Designing a minibinder against a Fusobacterium head decoration protein

A glutamate on one of the target's strands stands out at this site, a negative charge amid leucine and phenylalanine side chains. The target is a head decoration protein from Fusobacterium, possibly just one domain of it, and the binder is a helical protein of 92 residues. All structures and binding outcomes here come from computation, and none has been measured.

Target sequence: MSKVIKPDNLIIDTGIGLVKKGVKLAAGTYKRGTAIGFVTDTYKMIGEETFTVDTLEGILAEDITVTNDEIAIIYLTGQFNLSEIIVKSGTQAKDLIPHGRKLGIFLF

Starting binder: SRKRRIRRRLRKIKRRLRKIKRRLEKLIGKSEPKDVFQVEMLIYIVEGLLEDVEELLKKGEKGLPYAEVLAERMEIMLKAMEKLLEKMEEES

Predicted starting complex, target first:
Amino acid sequence: MSKVIKPDNLIIDTGIGLVKKGVKLAAGTYKRGTAIGFVTDTYKMIGEETFTVDTLEGILAEDITVTNDEIAIIYLTGQFNLSEIIVKSGTQAKDLIPHGRKLGIFLF
Amino acid sequence: SRKRRIRRRLRKIKRRLRKIKRRLEKLIGKSEPKDVFQVEMLIYIVEGLLEDVEELLKKGEKGLPYAEVLAERMEIMLKAMEKLLEKMEEES
Repeated sequence: MSKVIKPDNLIIDTGIGLVKKGVKLAAGTYKRGTAIGFVTDTYKMIGEETFTVDTLEGILAEDITVTNDEIAIIYLTGQFNLSEIIVKSGTQAKDLIPHGRKLGIFLF
Repeated sequence: SRKRRIRRRLRKIKRRLRKIKRRLEKLIGKSEPKDVFQVEMLIYIVEGLLEDVEELLKKGEKGLPYAEVLAERMEIMLKAMEKLLEKMEEES
């Protein structure tokens, strides 16, 4: 059956309204589900230098390539499938859980 | 000043949160328990974030950028709670 459309696996459907915010990411290519941190005045992928798990601020909503002033949409709250969360190699997504809970980001 | 502006935002956030708590209290026993729980969890999170912002403000200028990020987060979360309460009130 060639017409089956697979559901998106990032968001756990809970009926909670997902709140979103636009942010300017550091230049780079990012996939939906990337954990995004904030340090000083910059948003970057969790696992980059200084972007430890306790700097988490959101989960990237859509694939994006940032070269200039593109605005990325991040989810500020919600329930998300932990296996779909992307962090830089060398960091474990499960370590986001305590700080995420403080923000309203629940990873299962 | 930047710090004084953030404190004004916090006062408004606290005022809105008190209103949300009063609205939720009227819905306990009338609305679906899962909806009441969602709002209670968001309230709990915002209350924790308010404490975090107060600590950031004690750090002087270096804490202000993150304090603003958290203040904006709380404002967005309050708006989401207000929308959910409106729906719950219509259903009860």

The glutamate is the target's Glu57. The binder meets the site with its second and third helices, and each design is made from, and compared with, the best design so far.

Design 1. Y66R replaces Tyr66 on the binder's third helix, which rests against the target's Glu57 and hydrogen-bonds to it. The variant is predicted to bind the target better, and it becomes the best design so far. Arg66 forms a salt bridge with Glu57, so the gain probably comes from answering the carboxylate with a positive charge.

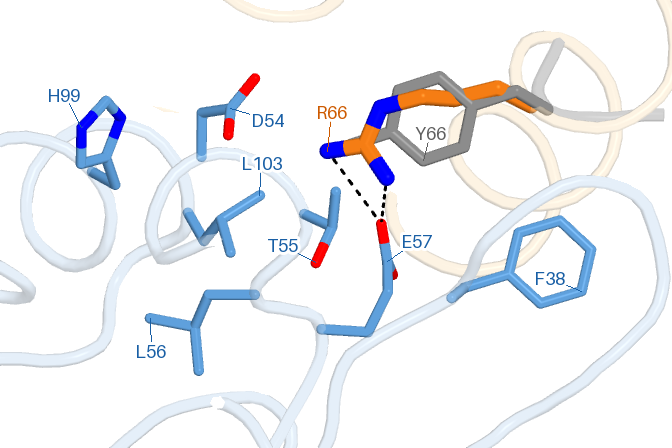
Y66R near the target's Glu57, Asp54, Thr55 and Leu56, with the old side chain gray, the new one orange and target residues blue. In every panel, a dashed line is a polar contact in that particular model; the text follows the consensus of the predictions, so the two can differ.

Design 2. I45V shortens a second-helix side chain lying against the target's Leu103 and Gly104, while A71V changes a third-helix position with no steady target contact. Predicted affinity improves, and both mutations are kept. Val45 holds those contacts and adds the target's Phe106, and the binder's Leu42 now reaches the target's Thr77. Val71 stays clear of the target. A smaller residue at 45 may let the helix settle closer, but the two effects cannot be separated.

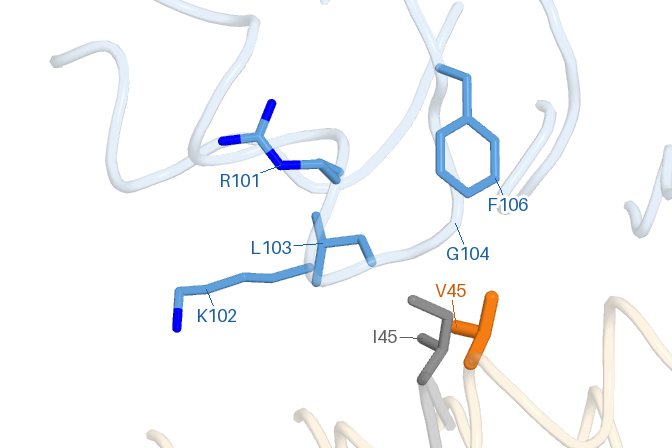
I45V beside the target's Leu103, Gly104 and Phe106.

Design 3. R73L removes a third-helix arginine that forms a salt bridge with the target's Glu57, hydrogen-bonds to the target backbone at Glu57, Leu76 and Leu103, and leans on both leucines. Modelled recognition of the target is far poorer, and Arg73 stays. The variant cannot be placed reliably on the target. Leucine offers neither charge nor side-chain hydrogen bonds, which likely leaves this cluster of polar groups without a partner.

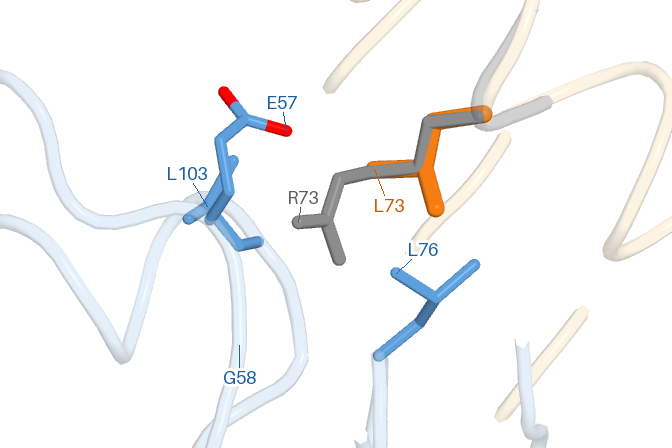
R73L laid onto the earlier design's pose, among the target's Glu57, Gly58, Leu76 and Leu103.

Design 4. R66E reverses the charge of the binder residue that pairs with the target's Glu57 in design 1. The prediction is a looser binder, so Arg66 is retained. Glu66 makes no lasting contact with the target. The salt bridge is gone, and the two carboxylates presumably repel each other.

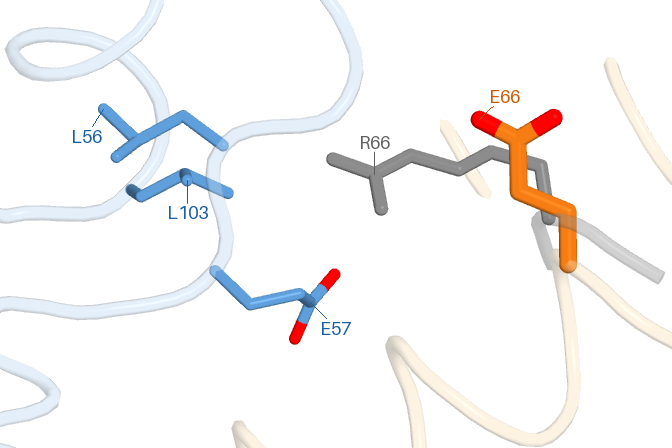
R66E near the target's Leu56, Glu57 and Leu103.

Design 5. E72Q neutralizes a third-helix glutamate that forms a salt bridge with the target's Lys21. The variant is expected to bind about as well, and the best design so far keeps Glu72. Gln72 hydrogen-bonds to the same lysine, suggesting that a neutral acceptor of similar length can stand in for the charge.

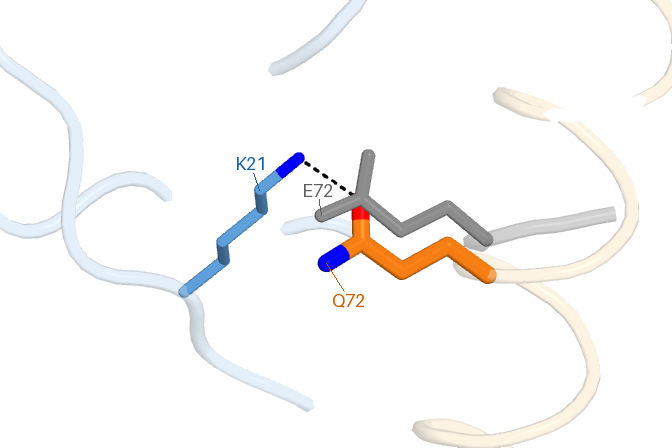
E72Q next to the target's Lys21.

Design 6. V45M lengthens the binder side chain that sits against the target's Leu103, Gly104 and Phe106. Computed affinity drops sharply, and Val45 stays. Met45 touches Gly104 and Phe106 but loses Leu103. The binder's Met41 and Leu42 also lose the target's Phe106 and Thr77, respectively, although the binder's Glu72 moves against the target's Lys21. Methionine probably needs more room than valine or isoleucine and props the second helix away.

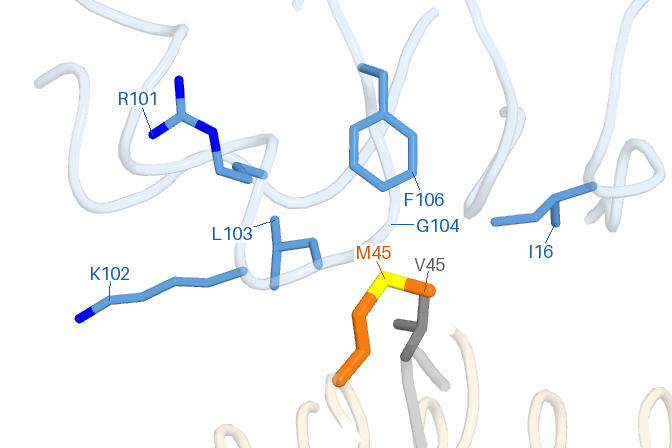
V45M facing the target's Leu103, Gly104 and Phe106.

Design 7. L42H replaces the second-helix leucine touching the target's Thr77, and G63A changes a third-helix glycine with no steady target contact. Predicted recognition is better, and both mutations carry forward. His42 lies against the target's Ile16, while Ala63 remains off the interface. The binder's Val69 and Glu72 gain close contact with the target's Glu57 and Lys21, respectively. The ring may suit the loop around Ile16, or alanine may steady the helix; neither mutation is tested alone.

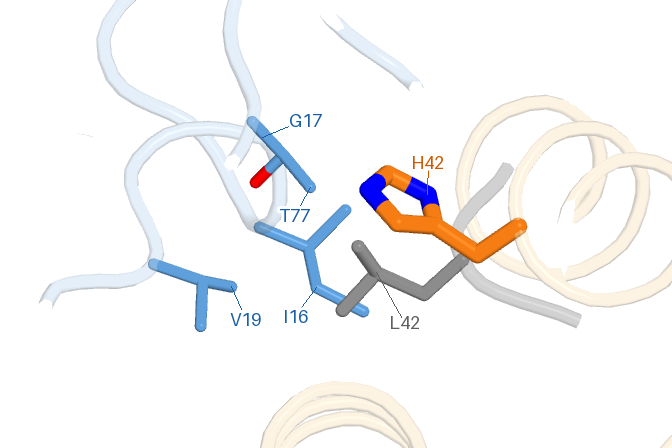
L42H near the target's Ile16, Gly17, Val19 and Thr77.

Design 8. V69I adds one carbon to a third-helix valine nestled against the target's Phe38 and Glu57. This likely makes a much looser binder, and the mutation is dropped. Ile69 keeps Phe38 but loses Glu57. That modest change hardly explains so large an effect, though the extra bulk may disturb the fit around the glutamate.

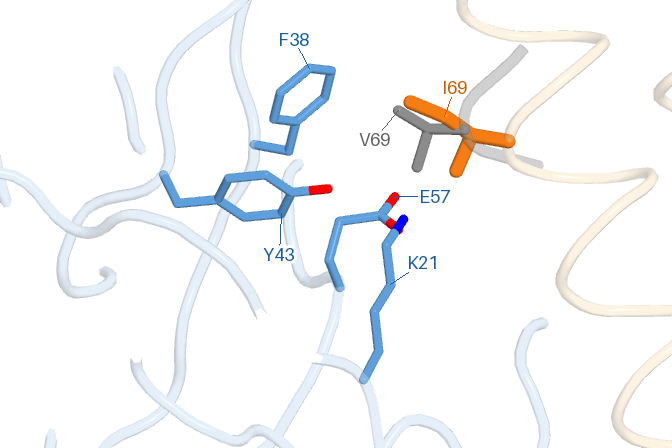
V69I with the target's Phe38, Tyr43 and Glu57.

Design 9. R73H puts an imidazole ring in place of the binder arginine that engages the target's Glu57, Leu76 and Leu103. The variant is predicted to bind far worse, so Arg73 remains. No dependable arrangement of the complex emerges. Histidine can donate hydrogen bonds, but it is shorter and mostly uncharged, and probably cannot bridge the carboxylate and the backbone together.

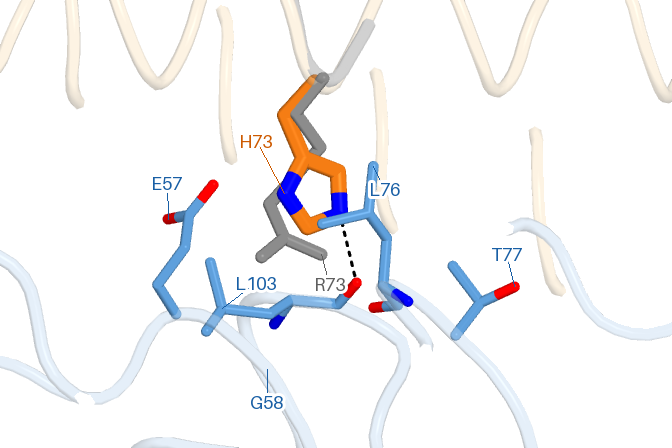
R73H among the target's Glu57, Gly58, Leu76 and Leu103.

Design 10. P65G removes a third-helix proline that grazes the target's Phe38 and Thr40, and E72Y replaces the binder's salt-bridge partner for the target's Lys21. Modelled affinity is reduced, and neither mutation is kept. Gly65 has no steady contact, and Tyr72 lies on the target's Leu76 instead of Lys21. The binder's Val69 loses the target's Phe38 and Glu57, while the binder's Gln38 gains the target's Thr14 and Gln79, and Val45 regains the target's Phe106. The binder appears to shift, and either mutation could be responsible.

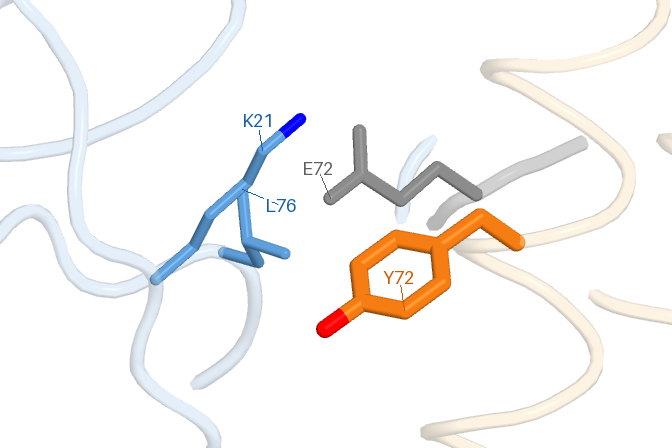
E72Y with the target's Lys21 and Leu76.

Design 11. H42F exchanges the binder histidine touching the target's Ile16 for a nonpolar ring. Recognition is predicted to be better, making this the best design so far. Phe42 spreads across the target's Gly17, Val19 and Thr77, and the binder's Gln38 gains a hydrogen bond to the Gly17 backbone. This largely nonpolar patch seems to prefer a hydrophobic side chain to a polar ring.

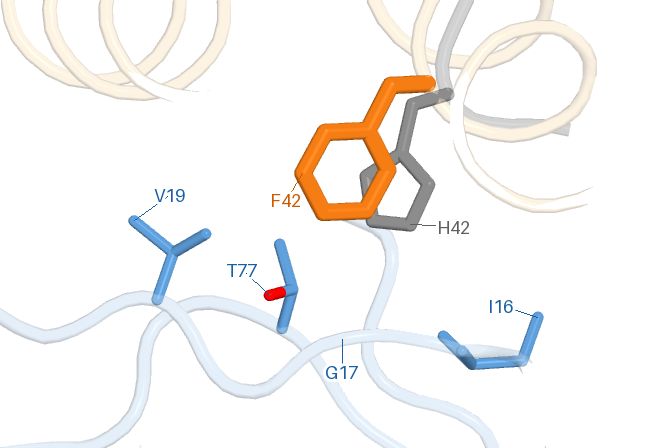
H42F at the target's Ile16, Gly17, Val19 and Thr77.

Design 12. R73Y substitutes tyrosine for the binder arginine held by the target's Glu57 and by the backbone there and at Leu76 and Leu103. A far looser binder is expected, and Arg73 is kept. The model finds no convincing placement on the target. Tyrosine has reach, but one neutral hydroxyl is unlikely to replace a charged group that donates hydrogen bonds in several directions.

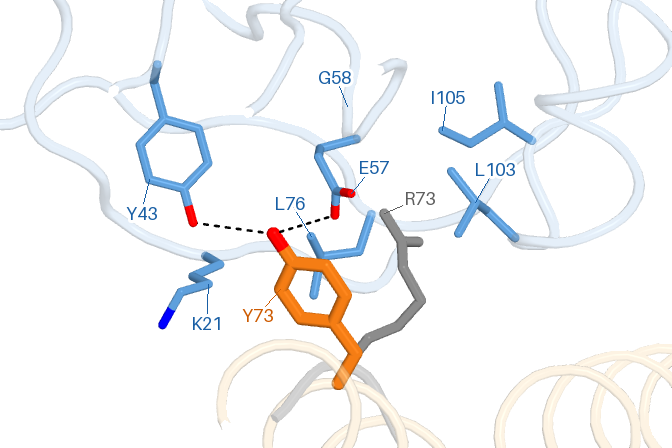
R73Y among the target's Tyr43, Glu57, Leu76 and Leu103.

Design 13. P65T changes the binder's Pro65, which now rests on the target's Thr40. The variant is computed to bind worse, so proline stays. Thr65 contacts the target's Phe38 instead, and the binder's Val69 loses the target's Glu57. Proline's rigid ring may help position this end of the third helix, which would also fit the result with glycine in design 10.

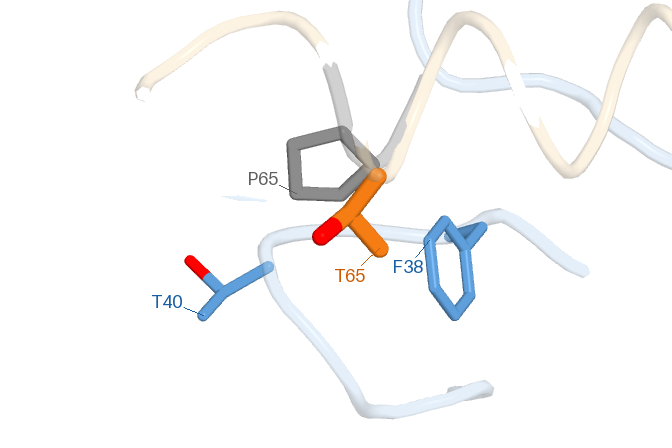
P65T beside the target's Phe38 and Thr40.

Design 14. F42Q replaces the binder ring covering the target's Gly17, Val19 and Thr77. It comes with R66V, at an arginine that by now only brushes the target's Asp54, Thr55 and Leu56. Predicted affinity is greatly reduced, and both mutations are discarded. Gln42 scarcely reaches Gly17, Val66 meets the target's Phe38, and a salt bridge between the binder's Asp52 and the target's Lys102 disappears. Lost hydrophobic cover and lost positive charge could both contribute, in unknown shares.

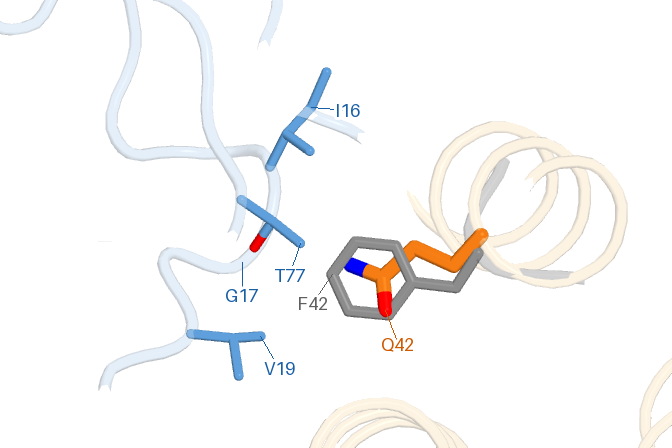
F42Q near the target's Gly17, Val19 and Thr77.

Design 15. F42M puts a flexible nonpolar side chain where the binder's phenylalanine meets the target's Gly17, Val19 and Thr77. Modelled recognition is intact, with no clear gain, so Phe42 stays. Met42 only skims Gly17 and Val19. The binder also loses the Gln38 hydrogen bond to the target's Gly17 and the Asp52 salt bridge to the target's Lys102. The contacts do not explain the unchanged outcome, though hydrophobic character may matter more here than exact fit.

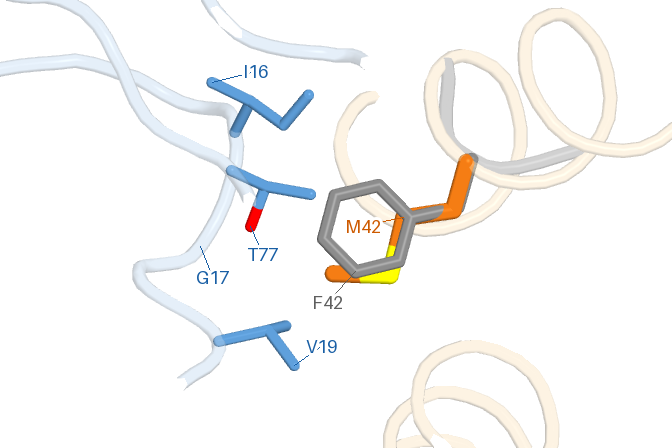
F42M near the target's Gly17, Val19 and Thr77.

Design 16. E72R reverses the charge of the binder glutamate that lies along the target's Lys21 and pairs with it. This likely gives a looser binder, and Glu72 is retained. Arg72 makes only glancing contact with the lysine, and the binder's Asp52 again loses the target's Lys102. Since neutral glutamine is tolerated, the penalty plausibly reflects facing like charges and the loss of an acceptor.

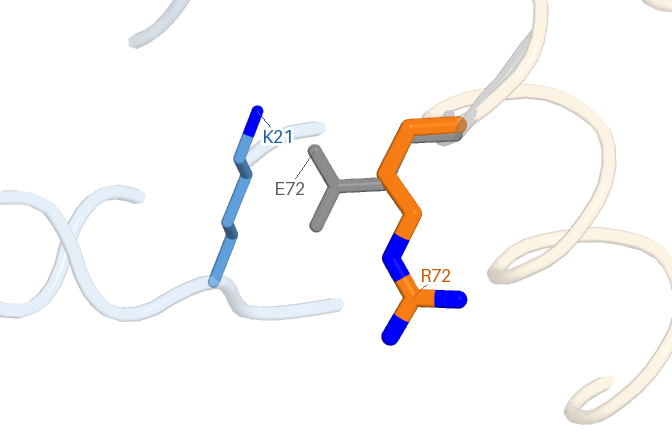
E72R next to the target's Lys21.

Design 17. F37L shrinks a second-helix residue touching the target's Ile16, and R73Y again replaces the binder arginine engaging the target's Glu57, Leu76 and Leu103. The variant is predicted to bind far worse, and neither mutation is kept. Its position on the target is too uncertain to read contacts from. R73Y alone has this effect in design 12, so little can be learned about Leu37.

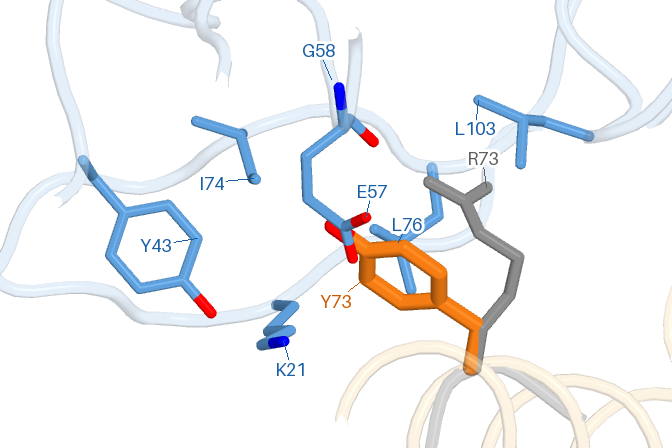
R73Y laid onto the earlier design's pose, among the target's Tyr43, Glu57, Leu76 and Leu103.

The best design overall is design 11, which differs from the start by L42F, I45V, G63A, Y66R and A71V. It is predicted to bind far better than the starting binder, with a confidently modelled interface.

Final binder: SRKRRIRRRLRKIKRRLRKIKRRLEKLIGKSEPKDVFQVEMFIYVVEGLLEDVEELLKKGEKALPRAEVLVERMEIMLKAMEKLLEKMEEES

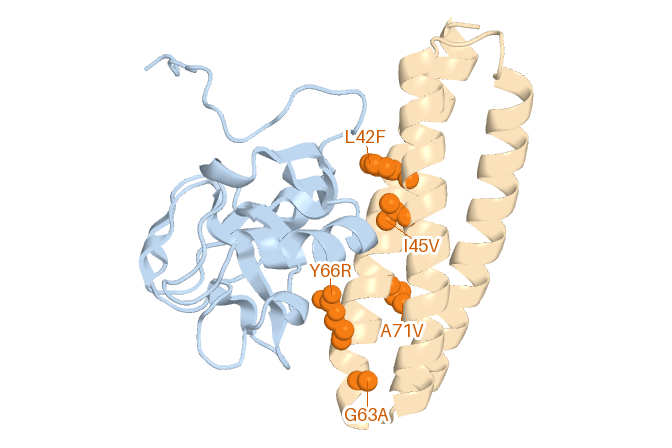
The whole final complex, with the target pale blue, the binder pale orange and the side chains that differ from the start as orange spheres.

Above all, the predictions favor arginine at binder position 73, pairing with the target's Glu57 and hydrogen-bonding to the target backbone at Glu57, Leu76 and Leu103. Leucine, histidine and tyrosine each leave the complex without a reliable fit. Nearby, binder position 66 favors arginine over tyrosine or glutamate, although its salt bridge does not persist in the final model. Opposite the target's Lys21, binder position 72 favors an acceptor, either glutamate or glutamine.

The favored nonpolar contacts are sensitive to size. The binder does best with valine at 45 against the target's Leu103 and Gly104, valine at 69 against the target's Phe38 and Glu57, and proline at 65 against the target's Thr40. Binder position 42 favors phenylalanine or methionine near the target's Gly17 and Val19. The binder's Phe37, Gln38, Met41, Asp52, Ile76 and Met77 complete the interface, but none is varied alone. The predictions argue against replacing the binder's Arg73 or Pro65, adding bulk at its positions 45 and 69, or placing a like charge opposite the target's Glu57 or Lys21.